Engineer: Which surface of the target does the binder cover? The target is the Os11g0493200 protein from Oryza sativa, or possibly one domain of it, and the design is a 72-residue minibinder.

Target sequence: MLDDEKTILEQQIAIGTARLEELRRTNRELEIKLIVCDLMLGRRNNLDDLTMDILQVVRMAIVKYCLEIRKRIKELRSMDFSKPT

Starting binder: MEELTKEEFKKEYKRPIEKIIEILRREIEKLKEEKDDEDGETVEAKLKIVEEMLEELDEVVKEFNKLFKKEE

Structure prediction before any mutation:
Amino acid sequence: MLDDEKTILEQQIAIGTARLEELRRTNRELEIKLIVCDLMLGRRNNLDDLTMDILQVVRMAIVKYCLEIRKRIKELRSMDFSKPT
Amino acid sequence: MEELTKEEFKKEYKRPIEKIIEILRREIEKLKEEKDDEDGETVEAKLKIVEEMLEELDEVVKEFNKLFKKEE
């Protein structure tokens, strides 16, 4: 009886904690995207205020951006030619 | 037809990349000057991260240049 109520409360706490962590993750992703966008738009012109942790995540975001651009370059090459293969 | 042209792709993607490259090159020069200061280990770690970002962006610019080279 009391153990069942404790179990239900513990499950509700776990669900709330997981949701909070998901929201924090999403918010951090947006913060990094804003830093990269500001660099691209010229609204940011230095990296002086970024901590090492943020710089590492910015680096990973730039690497991902580069991979996406390379994918788009390959798509443009395919559209430019109907490859004879 | 509905496709993004090479010129639209260049403006949308290459130009922002070149802006970031300029910022990273200036940051590298600044960090190299700071490397002679008391906190060289922290500066060296930051320099490595910035250099890695620059290398990735330089490779993309090379891929852009190859794409436009066929227009000749």

Analyst: It covers a largely hydrophobic helical surface, bordered by arginines, and an adjoining polar loop. The binder's first helix runs from target D80 past I69 and M40 to the loop around D48. Its second follows target M52, I62, C66 and I73. All structures and binding effects here are computed predictions, not measurements.

Engineer: With that design as the baseline, what about P to A at position 16, E to R at 63 and K to T at 70?

Analyst: This mutant is expected to be a far weaker binder. In the baseline, binder P16 rests on target M40, E63 grazes target I73, and K70 sits near the similarly charged target R77. The mutant cannot be placed reliably, so its contacts offer no explanation.

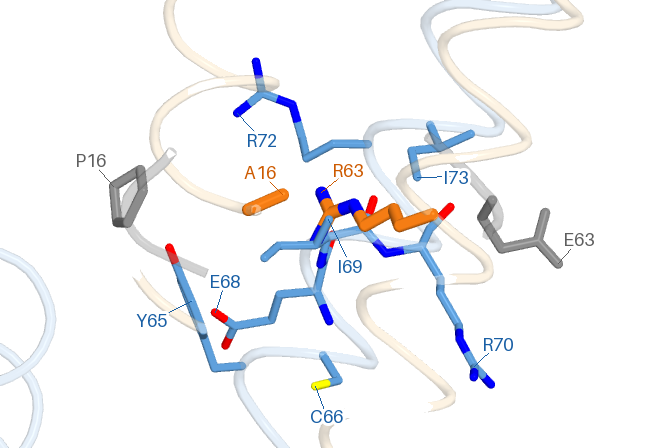
E to R at 63 and P to A at 16, overlaid on the baseline pose, with old side chains gray, new ones orange and target residues, including R70 and I73, blue. Only one of the repeated predictions is pictured each time, with dashes for its possible hydrogen bonds; the description keeps to bonds found in a majority of the models.

Engineer: And L to I at position 57 with F to H at 64?

Analyst: A much weaker binder is expected, in a different pose. Binder position 57 keeps target C66 but loses I62, while position 64 leaves target I69 and I73 to hydrogen-bond with R59. Altered branching and a more polar ring may fit the hydrophobic surface poorly, though their effects cannot be separated.

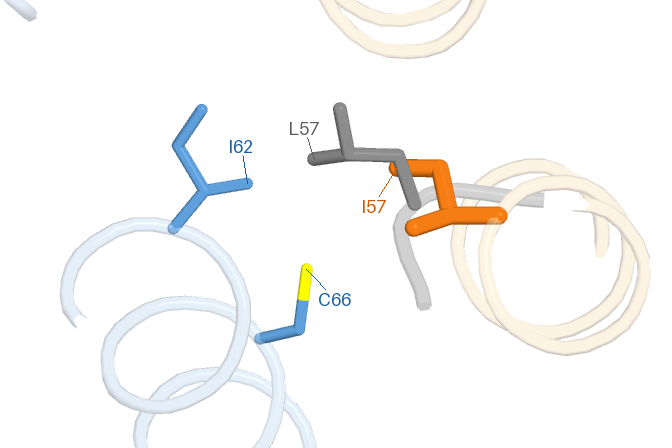
L to I at 57, beside target I62 and C66.

Engineer: What about K to E at position 19, L to M at 24 and M to Y at 53?

Analyst: The prediction is a far weaker binder, with no dependable placement. Binder K19 and L24 only brush the target, whereas M53 nestles against target V58, R59 and I62. A rigid tyrosine might not fit where flexible methionine does.

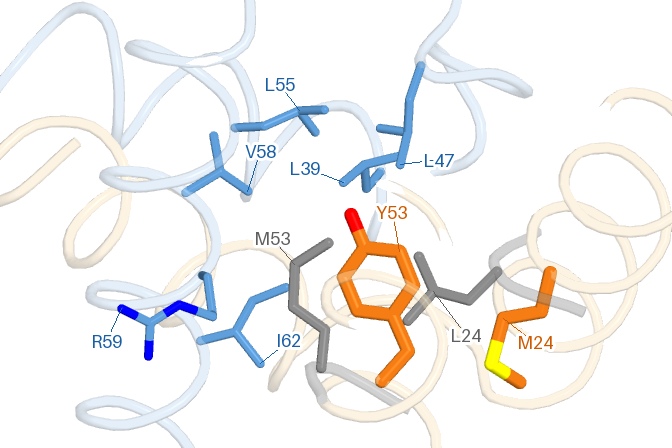
M to Y at 53 and L to M at 24, overlaid on the baseline pose near target L47, V58, R59 and I62.

Engineer: How about L to Y at position 67 and K to Y at 70?

Analyst: Expect a comparable binder, so the baseline stays. Binder Y67 keeps leucine's contact with target R77, adds I73 and L76, and hydrogen-bonds to the L76 backbone. Binder Y70 removes a charge near target R77, and binder E63 gains a salt bridge to target R70. These extra contacts bring no evident benefit.

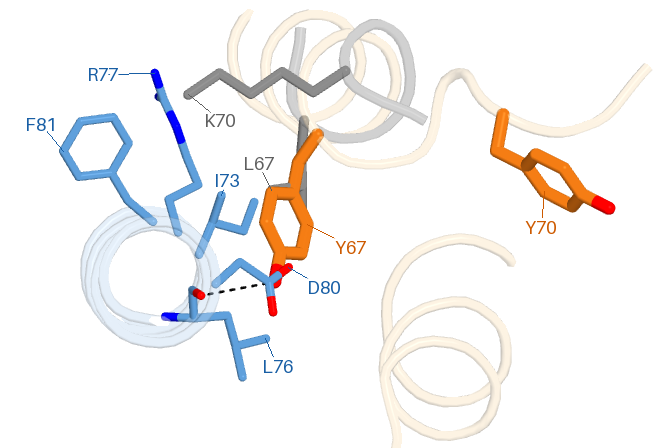
L to Y at 67 and K to Y at 70, with target I73, L76 and R77.

Engineer: What follows from K to Y at position 6 and L to Y at 57?

Analyst: It is predicted to be a much weaker binder. Binder position 6 loses its salt bridge to target D80. Binder Y57 still meets target I62 and C66, but M53 loses target V58 and F9 loses target R72. The missing charge pair or crowding by the larger ring could be responsible.

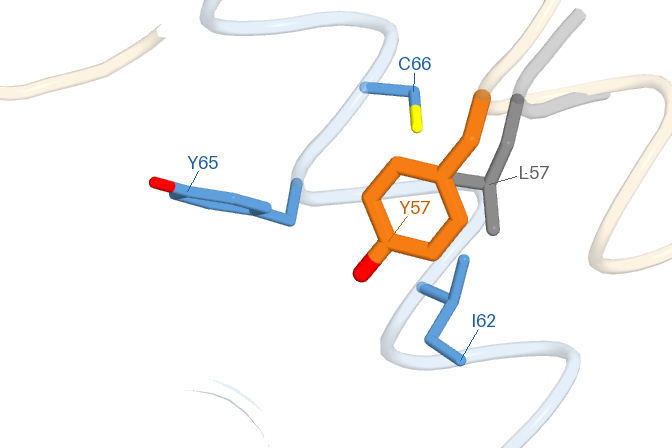
L to Y at 57, with target I62, Y65 and C66.

Engineer: And I to V at position 23, E to Q at 27 and E to H at 56?

Analyst: This mutant is expected to be a stronger binder, and all three mutations enter the baseline. Binder E27 lies near the negative target D48, whereas neutral Q27 hydrogen-bonds to it and to the backbone of target L47. Binder V23 adds target N46 to L39 and N45, and binder H56 adds target C66 to V63. Trading repulsion for hydrogen bonds plausibly helps, but no mutation is isolated.

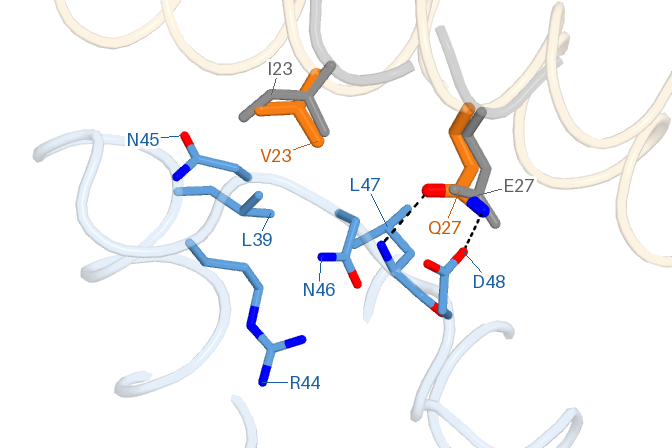
I to V at 23 and E to Q at 27, with target L39, N45, N46, L47 and D48.

Engineer: What about T to S at position 5 and A to M at 45?

Analyst: The expected binding is about the same, so neither is kept. Binder position 5, in a loop, has no lasting target contact either way. At binder position 45, methionine meets target M52 just as alanine does.

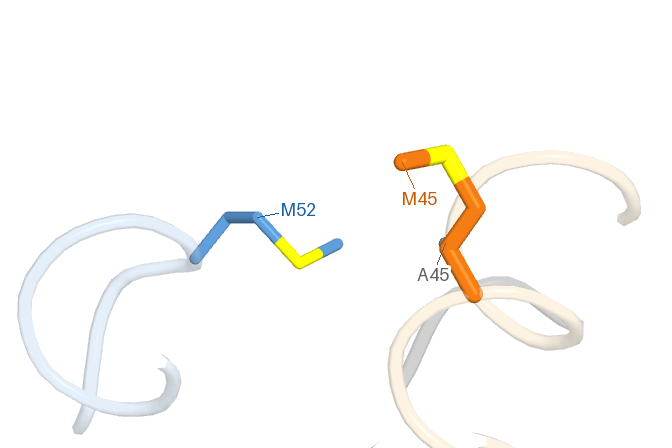
A to M at 45, beside target M52.

Engineer: How do F to L at position 9 and R to G at 26 fare?

Analyst: They give a similar predicted binder, and the baseline stands. Binder L9 retains target L76 but gives up the ring's contacts with target R72 and I73, while binder G26 loses a glancing touch on target N45. Both losses seem tolerable.

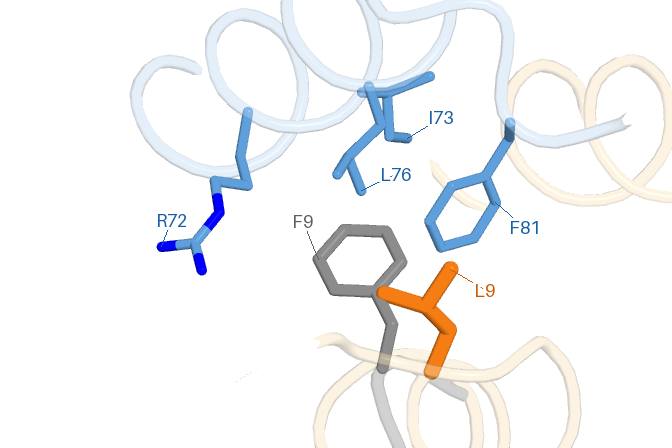
F to L at 9, with target R72, I73 and L76.

Engineer: And I to L at position 49 with E to R at 63?

Analyst: Neither a stronger nor a weaker binder is expected, so both are dropped. Binder L49 keeps target L55 and Q56, exchanging R59 for M52. Binder R63 forfeits salt bridges to target R70 and R77 and puts positive charge beside R70, suggesting those bridges contribute little.

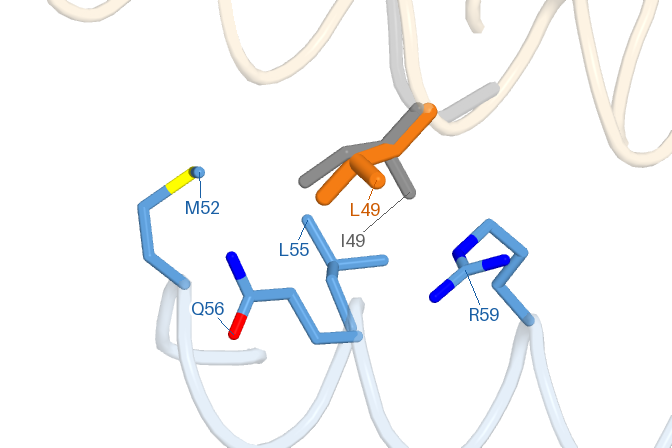
I to L at 49, with target M52, L55, Q56 and R59.

Engineer: What about A to L at position 45 and E to L at 63?

Analyst: Predicted strength holds level, leaving the baseline alone. Binder L45 still touches target M52. Binder L63 lies against target R70 without glutamate's salt bridges, another sign that this position needs no negative charge.

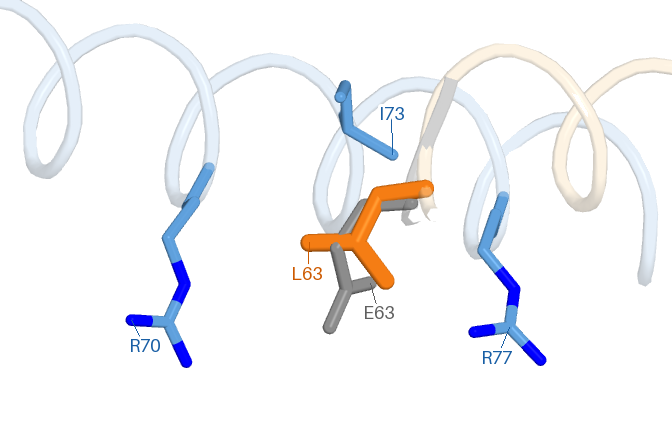
E to L at 63, with target R70, I73 and R77.

Engineer: How about M to L at position 1, K to E at 11 and L to F at 67?

Analyst: This is modelled as an equivalent binder and is not carried forward. Binder positions 1 and 11 make no persistent target contact. Binder F67 covers target I73, L76 and R77, which leucine already reaches in this baseline.

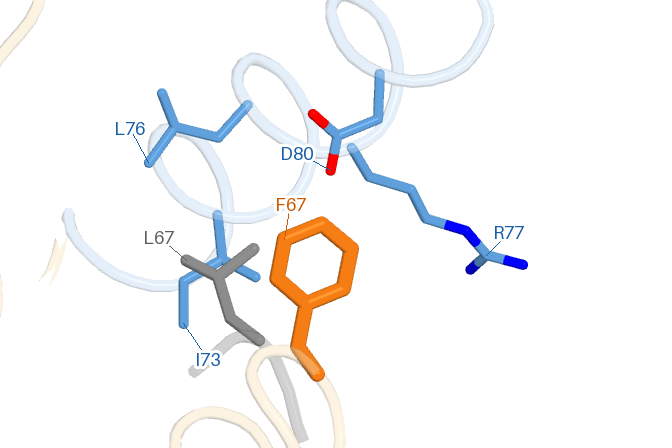
L to F at 67, with target I73, L76, R77 and D80.

Engineer: And L to F at position 67 paired with E to L at 3?

Analyst: The expectation is again a comparable binder, so the baseline remains. The ring meets the same target residues, and binder position 3 finds no stable partner. Extra bulk at 67 appears to add nothing.

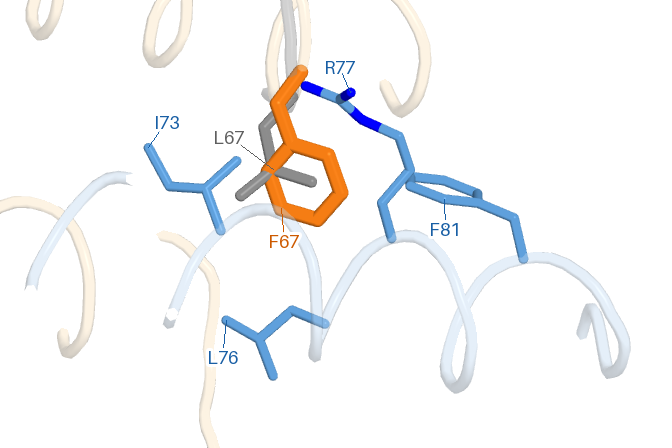
L to F at 67, with target I73, L76, R77 and F81.

Engineer: What happens with R to A at position 26 and F to M at 64?

Analyst: Little changes in predicted binding, and neither is adopted. Binder A26 loses the faint contact with target N45, while binder M64 keeps target I69 but loses I73. An aromatic ring seems unnecessary there.

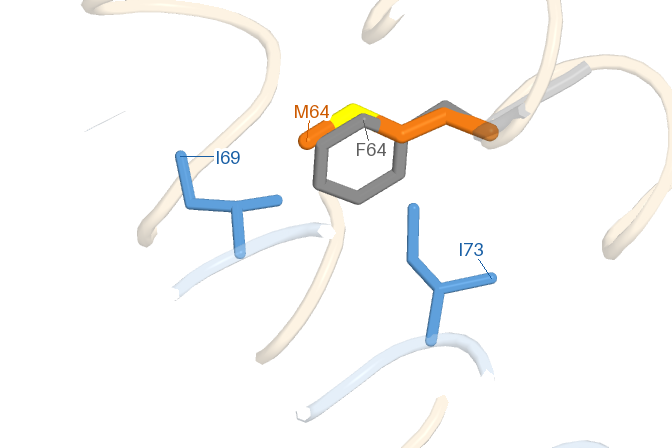
F to M at 64, beside target I69 and I73.

Engineer: What about E to D at position 3, V to A at 23 and E to D at 52?

Analyst: An equally strong binder is expected, roughly, and the baseline holds. Binder D3 stays unengaged, and A23 keeps target N45 while losing L39 and N46. Binder D52, although shorter, preserves the salt bridge to target R59.

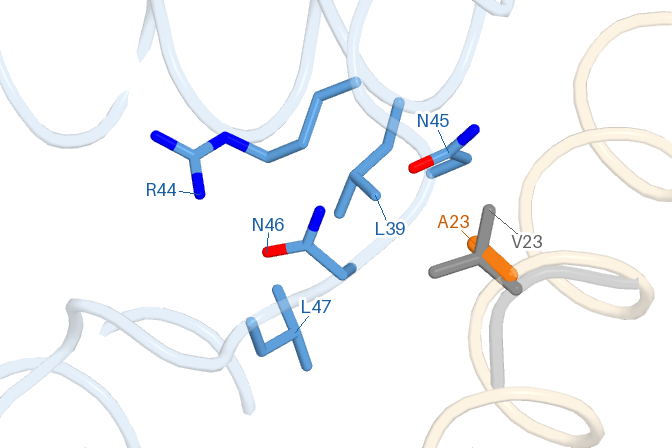
V to A at 23, with target L39, N45 and N46.

Engineer: And F to Y at position 9, P to T at 16 and E to M at 52?

Analyst: A far weaker binder is predicted, and its position on the target is uncertain. In the baseline, binder F9 lies against target R72, I73 and L76, P16 meets target M40, and E52 pairs with target R59. Methionine cannot form that salt bridge, but any of the three mutations could be responsible.

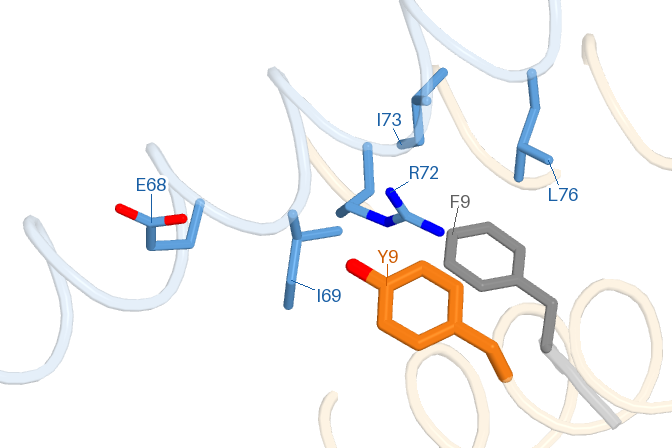
F to Y at 9, overlaid on the baseline pose near target R72, I73 and L76.

Engineer: How about E to G at position 3 and Y to A at 13?

Analyst: This mutant is expected to be a stronger binder and becomes the baseline. Binder Y13 leans on target I69, whereas A13 merely skims target Y65. Binder F9 now reaches target I69, while F64 loses target I69 and I73. Binder G3 grazes target R72, and neighbouring L4 gains a backbone hydrogen bond to it. Less bulk and a more flexible loop may let this end settle differently, though neither mutation can take sole credit.

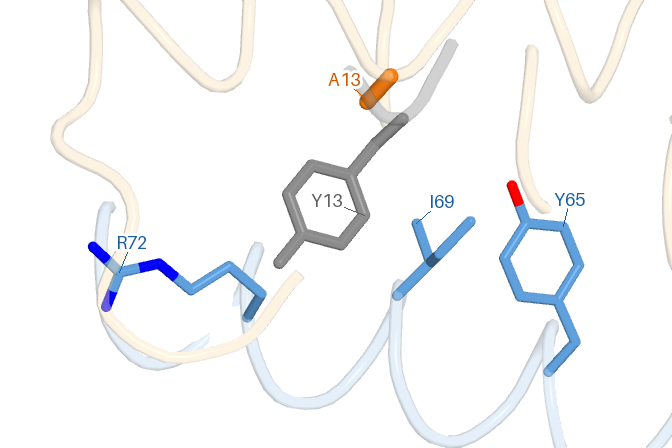
Y to A at 13, with target Y65, I69 and R72.

Engineer: Which design is best overall?

Analyst: That baseline, carrying G3, A13, V23, Q27 and H56, is expected to be a far stronger binder than the starting design.

Its sequence: MEGLTKEEFKKEAKRPIEKIIEVLRRQIEKLKEEKDDEDGETVEAKLKIVEEMLEHLDEVVKEFNKLFKKEE

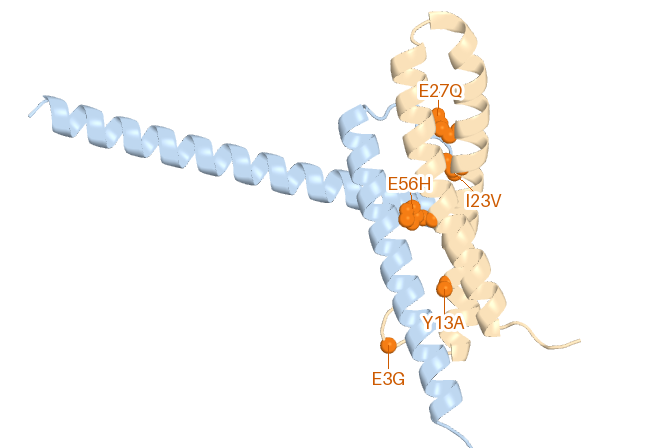
The whole final complex, with the target pale blue, the binder pale orange and side chains that differ from the start as orange spheres.

Engineer: What does this target want from a binder?

Analyst: The predictions favor a hydrophobic centre with polar partners around it. On the first helix, binder F9, P16, I17 and I20 cover target L76, I69, Y65, M40 and L39. On the second, binder I49, M53, L57, V60 and L67 follow the target helix from L55 to R77, with H56 against target V63 and C66.

At the edges, the favored design offers neutral Q27 and positive K30 to target D48, K6 to target D80, and an acid at 52 to target R59. Small residues at binder positions 3 and 13 are favored together, while 45, 63 and 67 tolerate several side chains.

The predictions argue for caution about an acid facing target D48, replacing binder P16 or L57, removing the charges at 6 or 52, and placing tyrosine at 53 or histidine at 64. Each warning is an inference from mutations made in combination.